Designing an antibody against a ubiquitin Mut7-C domain-containing protein

The target is a ubiquitin Mut7-C domain-containing protein from Bacillota, and the sequence used here may be just one domain of it.

Target sequence: MKVEVRVFSGLESYIPGTTFGQIIPVPITEGLTGRELLTKLNIPEDKVHTFLVNGIHKDFAVILNDGDRVSLFPAVAGG

The binder is an antibody Fv with heavy and light variable domains.

Starting design: VH: EVQLVESGGGLVQPGGSLRLSCAASGYTISTYFMHWVRQAPGKGLEWVGYNMLRLDITNYNEKFKGRFTISSDKSKNTAYLQMNSLRAEDTAVYYCSRQGGSKGFDYWGQGTLVTVSS VL: DIQMTQSPSSLSASVGDRVTITCRASQAIEIILAWYQQKPGKAPKLLIYSASSLETGVPSRFSGSGSGTDFTLTISSLQPEDFATYYCQESFSTEYTFGQGTKVEIK

A model of the two together, with the target as the first chain:
Amino acid sequence: MKVEVRVFSGLESYIPGTTFGQIIPVPITEGLTGRELLTKLNIPEDKVHTFLVNGIHKDFAVILNDGDRVSLFPAVAGG
Amino acid sequence: EVQLVESGGGLVQPGGSLRLSCAASGYTISTYFMHWVRQAPGKGLEWVGYNMLRLDITNYNEKFKGRFTISSDKSKNTAYLQMNSLRAEDTAVYYCSRQGGSKGFDYWGQGTLVTVSS
Amino acid sequence: DIQMTQSPSSLSASVGDRVTITCRASQAIEIILAWYQQKPGKAPKLLIYSASSLETGVPSRFSGSGSGTDFTLTISSLQPEDFATYYCQESFSTEYTFGQGTKVEIK
Repeated sequence: MKVEVRVFSGLESYIPGTTFGQIIPVPITEGLTGRELLTKLNIPEDKVHTFLVNGIHKDFAVILNDGDRVSLFPAVAGG
Repeated sequence: EVQLVESGGGLVQPGGSLRLSCAASGYTISTYFMHWVRQAPGKGLEWVGYNMLRLDITNYNEKFKGRFTISSDKSKNTAYLQMNSLRAEDTAVYYCSRQGGSKGFDYWGQGTLVTVSS
Repeated sequence: DIQMTQSPSSLSASVGDRVTITCRASQAIEIILAWYQQKPGKAPKLLIYSASSLETGVPSRFSGSGSGTDFTLTISSLQPEDFATYYCQESFSTEYTFGQGTKVEIK
């Protein structure tokens, strides 16, 4: 099972080698949550302002499915 | 300073196997994407695939899936390309390259030549 | 999956000329495109990333533009050391694709 992850606007620093917005095919296990995905990616939860699954904002507790498209956007100054 | 050095190229008969190595220095390979790119004589660049150890990701150009296996050894800071069932059309210079930061392929090795011929 | 088509396949130009090379993707790749220069007998060298960002140490006569499917590499004033083959490359999808290359010859 895997999800397609895209990281934006500085979050790529937690995944060295990632190009801004490129698709990263991350292996997952059945039942993995968004929060657990962030832990796997080594991205602190408090650095993620917007968490999209298939284009829709979701809570970090959401259970991810095979083939889900996950987009991560940072907290920004003044935001 | 980052350096990548390919080795293991040479002459091999059709149907044979060969393992290429990419020894990295100046950084730790496990947290970066390591790509293999090949170039047949007089031809363009062709992407083979990559490995990223930290996230357990390996992806291939579908053309090579099943015959080529990409792996890495963190303890030796070295990436590998295992090539099986080699054919004449696999004759090429094989490069390893790092996908660095938010940038493209910023460091390349010198290449190693693989010749598949009777 | 994504095909990258470069144009022209080759060109000849004089020192000082403005050179334009195009790259077309078979589907939208946003700005996730790089340009590489390769001189004979050498490994490729990164010139441009993210469609328009200049890599450190690359002369300012090189520039990139475009988004979506149509991208351009421009050399504003061709120099003798710019004799090389140029490749575009997308990294938007899970498989990566190089264009077929454009050979630039100096008269």

The site centres on the target loop from I15 to Q22. Around it lie the helical residues E12, S13, Y14, K40 and L41, the loop residue N42, and the strand residues R6, I23, I24, P25 and P27. Numbering is sequential along each chain and follows no antibody convention. Binder residues are marked heavy-chain or light-chain, and all others belong to the target.

Every structure here is computed, and every verdict on binding comes from a predicted interface, with nothing measured. Each trial alters the template, meaning the best design so far, and is compared with it.

1. What happens with heavy-chain Y32E and K103G? In the template, heavy-chain Y32 in CDR-H1 rests against P16, while heavy-chain K103 in CDR-H3 only grazes T19. The variant ranks about level, and the template stays. The glutamate still packs on P16, and the glycine lightly brushes G17 to T19. Heavy-chain F33 gains contact with I15, while heavy-chain G101 loses its backbone hydrogen bond to T18. Neither original side chain appears essential here.

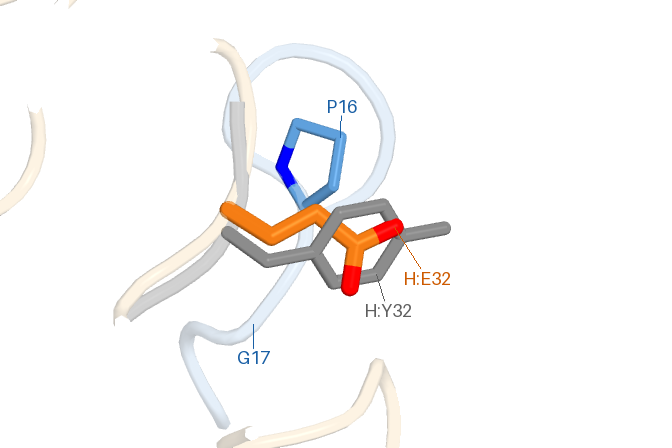
Heavy-chain Y32E is shown with target P16 and G17, with the old side chain in gray, the new one in orange and target residues in blue. Throughout, dashed lines are the polar contacts of just the one model drawn; the text goes by what most predictions agree on, which may be fewer bonds.

2. How do heavy-chain S102K and light-chain S91L fare? The heavy-chain serine sits loosely by E12 and T18 to F20, and the light-chain serine, in CDR-L3, skims T19 and Q22. The pair is predicted to bind worse and is dropped. Yet the lysine packs on E12 and forms a salt bridge with it, and the leucine's backbone hydrogen-bonds to Q22. These gains do not explain the decline, though fitting larger side chains into two serine positions may carry a cost.

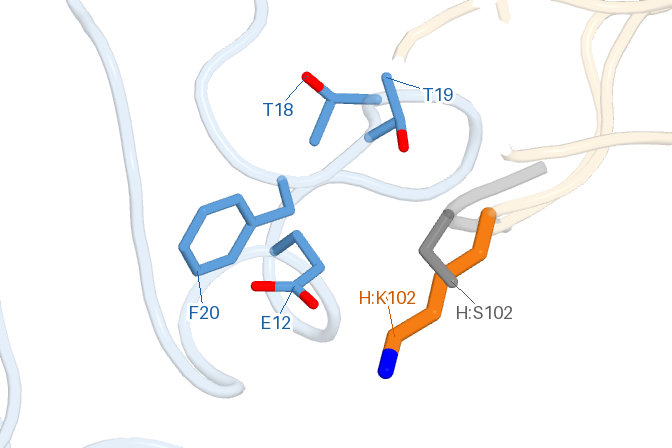
Heavy-chain S102K is shown with target E12, T18, T19 and F20.

3. What follows from heavy-chain R54V and G101L? The arginine, in CDR-H2, hydrogen-bonds to the backbone of Y14 and L41, and the glycine makes backbone-to-backbone bonds with G17 and T18. This design ranks far lower and is set aside. It has no reliable modelled placement on the target, so new contacts cannot be read. Both replacements put hydrocarbon beside polar backbone groups, which may be unfavorable, but either could be responsible.

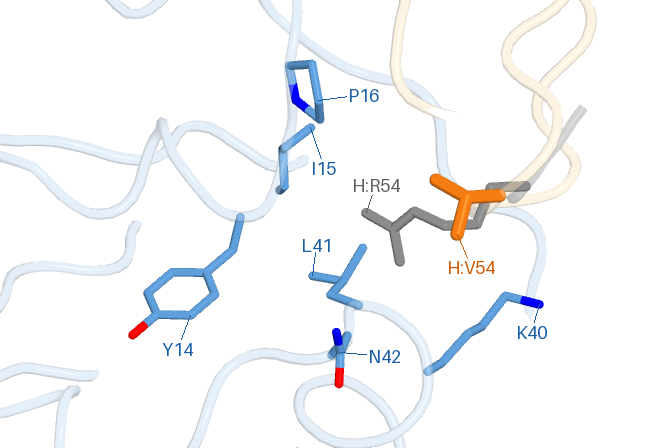
Heavy-chain R54V is shown with target Y14, I15, P16, K40, L41 and N42.

4. What do heavy-chain D56N and light-chain S91D do? The aspartate, in CDR-H2, is at the fringe near P27, and the serine lightly touches T19 and Q22. Predicted binding is far worse, so the template stands. Again the model cannot place the antibody with confidence. A charge in the light-chain serine's place could be hard to accommodate. Both trials that replace this serine lose ground, although neither changes it alone.

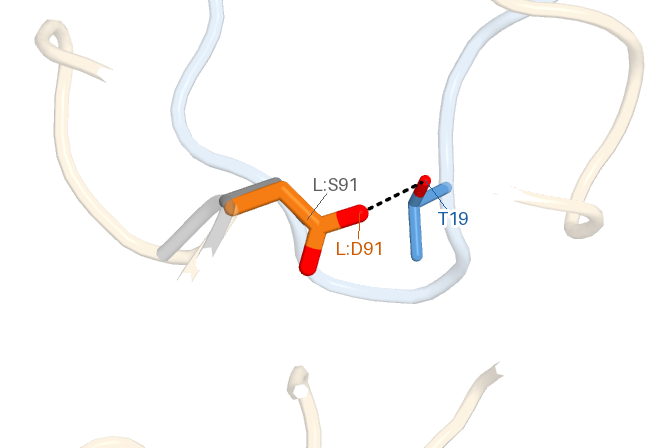
Light-chain S91D is shown with target T19.

5. What comes of heavy-chain G101Q and S102N? The glycine holds G17 and T18 through its backbone, while the serine has only faint contact with E12 and T18 to F20. The design ranks higher and becomes the template. The glutamine hydrogen-bonds to the backbone of E12, G17 and T18 and packs on P16. The asparagine packs against and hydrogen-bonds to E12, pairs its backbone with that of T18, and bonds to the backbone of F20. Heavy-chain F33 loses its packing on G17. Amides both donate and accept hydrogen bonds, which probably suits this loop's exposed backbone, though the credit belongs to the pair.

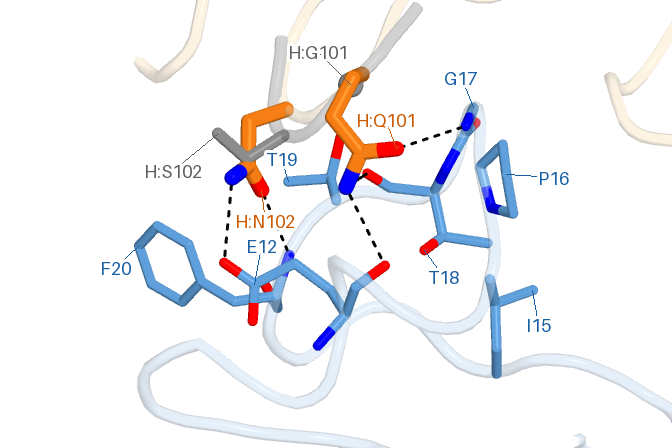
Heavy-chain G101Q and S102N are shown with target E12 and I15 through F20.

6. Where do heavy-chain G100L and Q101N lead? The glycine lies just against G17 and T18, and the glutamine packs on P16 while bonding to the backbone of E12, G17 and T18. The result ranks far below the template and is discarded. The asparagine keeps P16 and the bond to G17 but loses the other bonds, and the leucine merely grazes G17. An amide one carbon shorter may lack the reach, and bulk in place of glycine may also reshape CDR-H3.

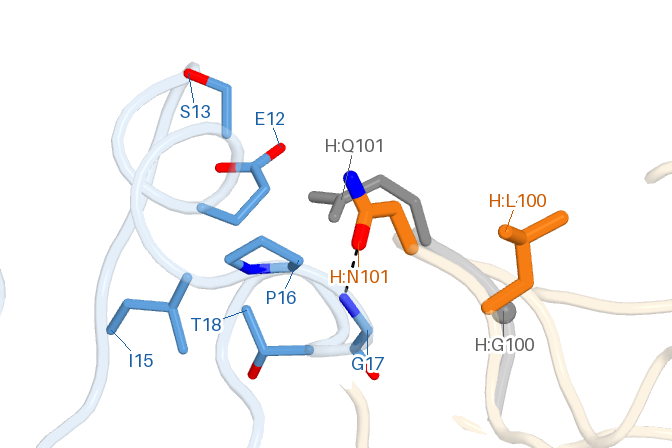
Heavy-chain Q101N and G100L are shown with target E12, S13, I15, P16, G17 and T18.

7. What is the effect of light-chain I32L and F92L? The isoleucine, in CDR-L1, packs on G21 and Q22. The phenylalanine, in CDR-L3, packs on R6 and I23 and pairs its backbone with I23. This variant is predicted to bind better, and both changes carry forward. Light-chain L92 keeps the packing and backbone bond at I23 but no longer packs on R6, and light-chain L32 only brushes T19 to Q22. Heavy-chain R54 also loses its bond to Y14. The contacts do not account for the gain, though they suggest that an aliphatic side chain is enough against I23.

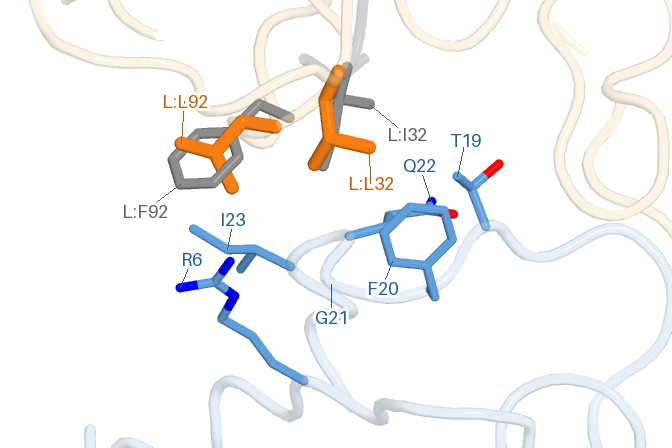
Light-chain F92L and I32L are shown with target R6 and T19 through I23.

8. How does the design respond to heavy-chain Y32S and light-chain E30L? The tyrosine covers P16 and G17, and the glutamate, in CDR-L1, forms a salt bridge with R6. It ranks lower, leaving the template in place. The serine and leucine have only glancing contact with P16 and R6, respectively. Heavy-chain L55 stops packing on K40, although heavy-chain R54 regains its bond to Y14. Since the tyrosine was replaced without evident cost in trial 1, the lost salt bridge is the likelier cause.

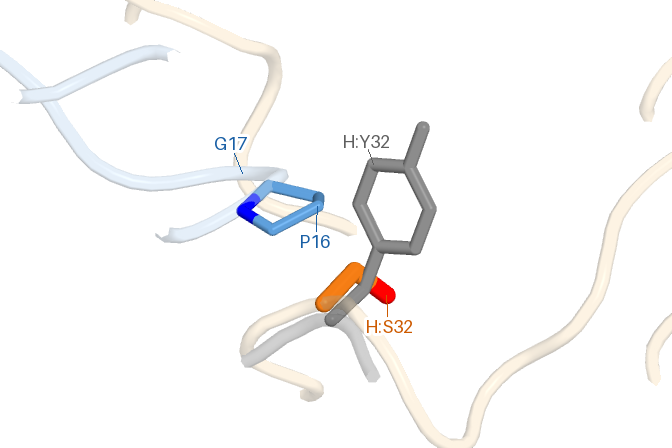
Heavy-chain Y32S is shown with target P16 and G17.

9. What about heavy-chain D56L with light-chain Y96H? The aspartate hardly touches P27, and the tyrosine, in CDR-L3, hydrogen-bonds to Q22. The pair ranks higher and gives the new template. The leucine stays marginal at P27, and the histidine just brushes Q22, without the hydrogen bond. No new contact explains the improvement. A nonpolar residue might suit the neighborhood of a proline better than a charged one, but the two effects cannot be separated.

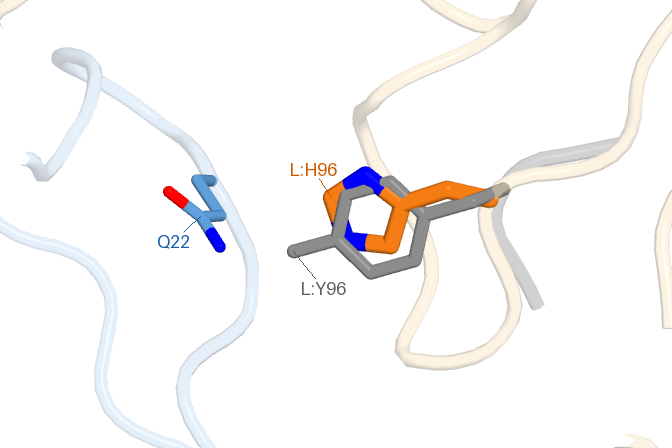
Light-chain Y96H is shown with target Q22.

10. How do heavy-chain M52Q and light-chain H96Q work out? The methionine, in CDR-H2, grazes I15, and the histidine grazes Q22. The design is predicted to bind far worse and is not kept. The heavy-chain glutamine lightly touches P16, and the light-chain one remains loosely by Q22. Packing is lost between heavy-chain I57 and P25, heavy-chain Q101 and P16, and light-chain T94 and I23, while heavy-chain F33 picks up I24. Such scattered effects suggest that one or both original residues help position their neighbors.

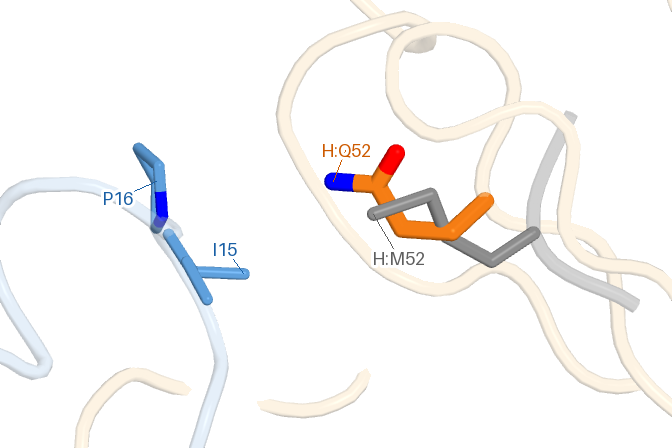
Heavy-chain M52Q is shown with target I15 and P16.

11. What happens when heavy-chain T31K accompanies heavy-chain M52Q? The threonine, in CDR-H1, packs on P16, and the methionine lies at the edge of I15. The ranking falls steeply, and the template is unchanged. The lysine still packs on P16 and the glutamine skims it, so the contacts say little about why. Suspicion falls on the change shared with trial 10, which puts a polar amide where a hydrophobic side chain may support the loop.

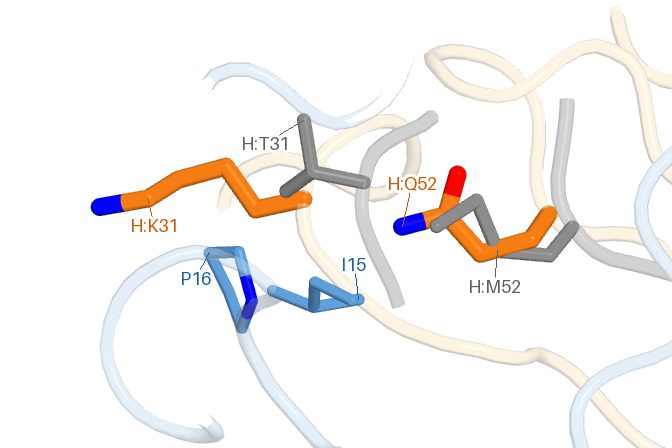
Heavy-chain T31K and M52Q are shown with target I15 and P16.

12. What results from heavy-chain M52Q with heavy-chain Q101G? The methionine has its light contact with I15, while the template's glutamine bonds to the backbone of E12, G17 and T18 and packs on P16 and G17. This combination ranks far lower and is dropped. Heavy-chain Q52 makes no lasting target contact, and the glycine offers only backbone bonds to G17 and T19. Heavy-chain N102 also loses its hold on E12 and its backbone pairing with T18. The two CDR-H3 amides seem to work together, although the methionine's loss may contribute.

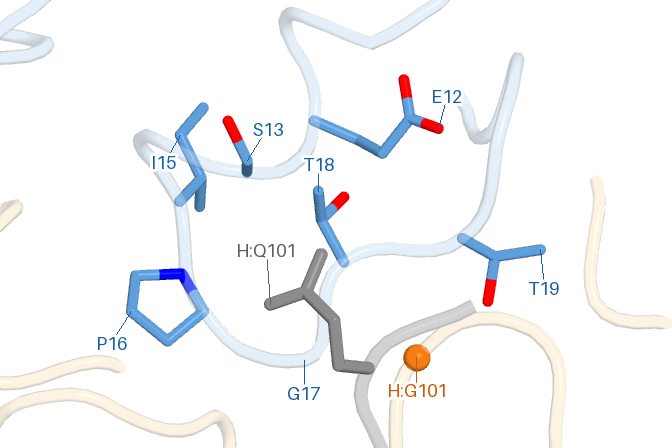
Heavy-chain Q101G is shown with target E12, S13 and I15 through T19.

13. How do heavy-chain G100A and Q101G compare with the template? The original glycine skims G17 to T19, next to the glutamine that engages E12 and P16 to T18. Predicted binding is much worse, and neither change is kept. The alanine only brushes G17, and the new glycine bonds through its backbone to G17 and T19. Heavy-chain N102 again loses its backbone bond to T18, while new bonds from heavy-chain Q99 to T19 and light-chain H96 to Q22 do not compensate. The missing glutamine is a likely cause, and even an added methyl next door may disturb the loop.

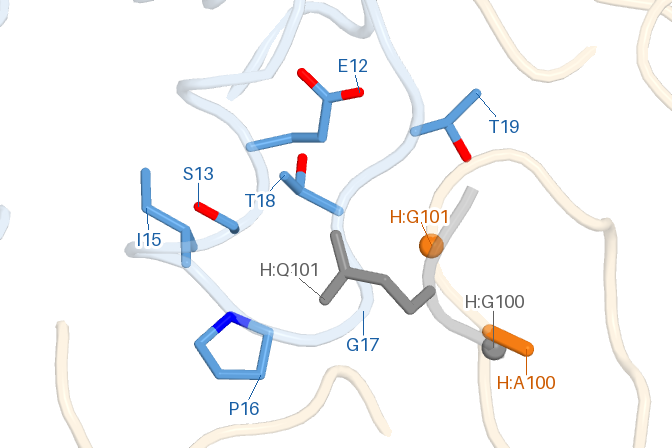
Heavy-chain Q101G and G100A are shown with target E12, S13 and I15 through T19.

14. What does heavy-chain Q101G do alongside light-chain H96Q? The template's glutamine spans E12 and P16 to T18, and the histidine makes slight contact with Q22. The variant ranks far lower, so the template remains. The glycine bonds to G17 and T19, and the light-chain glutamine only grazes Q22. Heavy-chain N102 loses its packing on E12 and its backbone bond to T18, and heavy-chain T31 comes off P16. That T18 bond vanishes with all three partners of heavy-chain Q101G, suggesting that the glutamine holds its neighbor in place.

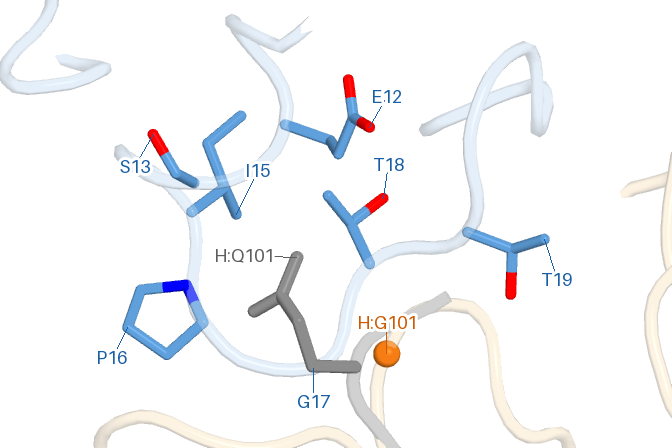
Heavy-chain Q101G is shown with target E12, S13 and I15 through T19.

15. What follows from heavy-chain T58N and light-chain E30R? The threonine, in CDR-H2, has no consistent target contact, and the glutamate is paired with R6. The design is predicted to bind far worse and is set aside. The asparagine also stays clear of the target, while the new arginine brings positive charge close to R6. Turning attraction into repulsion is the probable cause, in keeping with the smaller decline in trial 8, where the replacement is neutral.

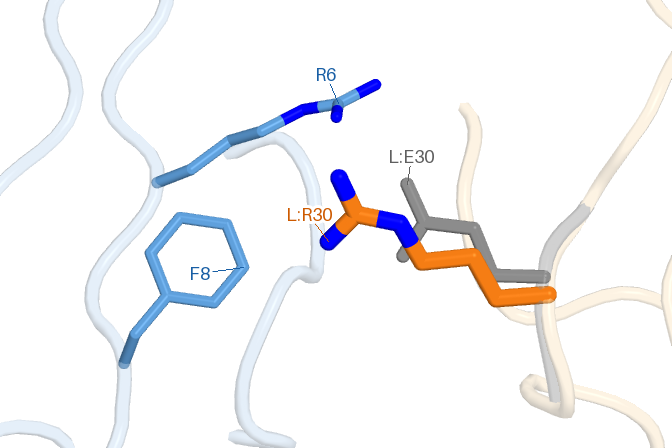
Light-chain E30R is shown with target R6 and F8.

16. How do heavy-chain Y32A and R54Y fare? The tyrosine packs on P16 and G17, and the arginine now only brushes Y14 to P16 and K40 to N42. The ranking is about the same, and the template is retained. The alanine barely reaches P16 and G17, while heavy-chain Y54 packs on P16 and N42 and hydrogen-bonds to N42. Heavy-chain T31 and Q101 lose their packing on P16, heavy-chain I57 leaves P25, and heavy-chain F33 gains G17. The new ring may offset these losses by covering P16 itself.

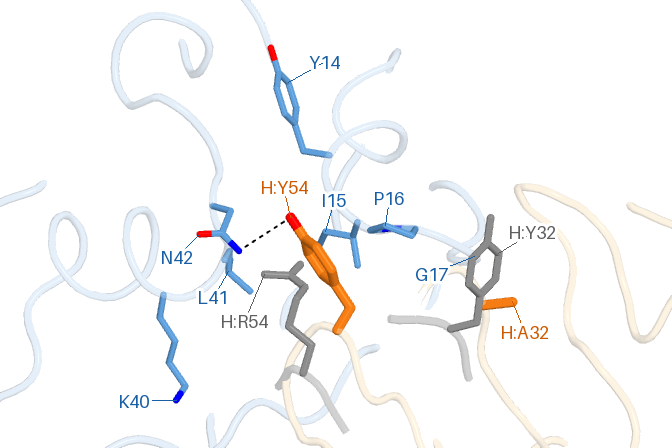
Heavy-chain R54Y and Y32A are shown with target Y14 through G17 and K40 through N42.

The best design overall comes from trial 9. It carries heavy-chain D56L, G101Q and S102N with light-chain I32L, F92L and Y96H. It ranks far higher than the starting design, and its interface is predicted with confidence.

Final design: VH: EVQLVESGGGLVQPGGSLRLSCAASGYTISTYFMHWVRQAPGKGLEWVGYNMLRLLITNYNEKFKGRFTISSDKSKNTAYLQMNSLRAEDTAVYYCSRQGQNKGFDYWGQGTLVTVSS VL: DIQMTQSPSSLSASVGDRVTITCRASQAIEILLAWYQQKPGKAPKLLIYSASSLETGVPSRFSGSGSGTDFTLTISSLQPEDFATYYCQESLSTEHTFGQGTKVEIK

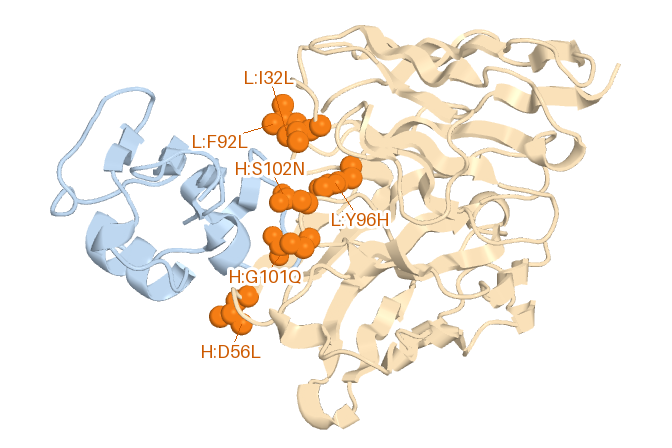
The final complex is shown with the target in pale blue, the binder in pale orange and the side chains that differ from the start as orange spheres.

What does this target want from a binder? The predictions favor neutral hydrogen-bonding side chains in CDR-H3, with heavy-chain Q101 and N102 engaging E12 and the backbone of G17, T18 and F20. Heavy-chain Q99 adds bonds to G17 and Q22. They also favor a negative charge at light-chain position 30, opposite R6.

Packing surrounds this polar core. Heavy-chain T31 and Y32 cover P16, heavy-chain F33 meets T18, heavy-chain L55 lies on K40 and L41, and heavy-chain I57 rests on P25. Light-chain I31 and L32 meet F20 and G21, while light-chain L92 and T94 cover I23, the leucine adding a backbone bond. Heavy-chain positions 32 and 54 appear to allow some variety.

The predictions disfavor positive charge facing R6 and shortening heavy-chain Q101. They also lean toward keeping heavy-chain M52 hydrophobic, heavy-chain G100 and light-chain S91 small, and light-chain H96 over glutamine, even though these residues make little direct contact. Because every trial pairs two changes, each preference for a single position remains an inference.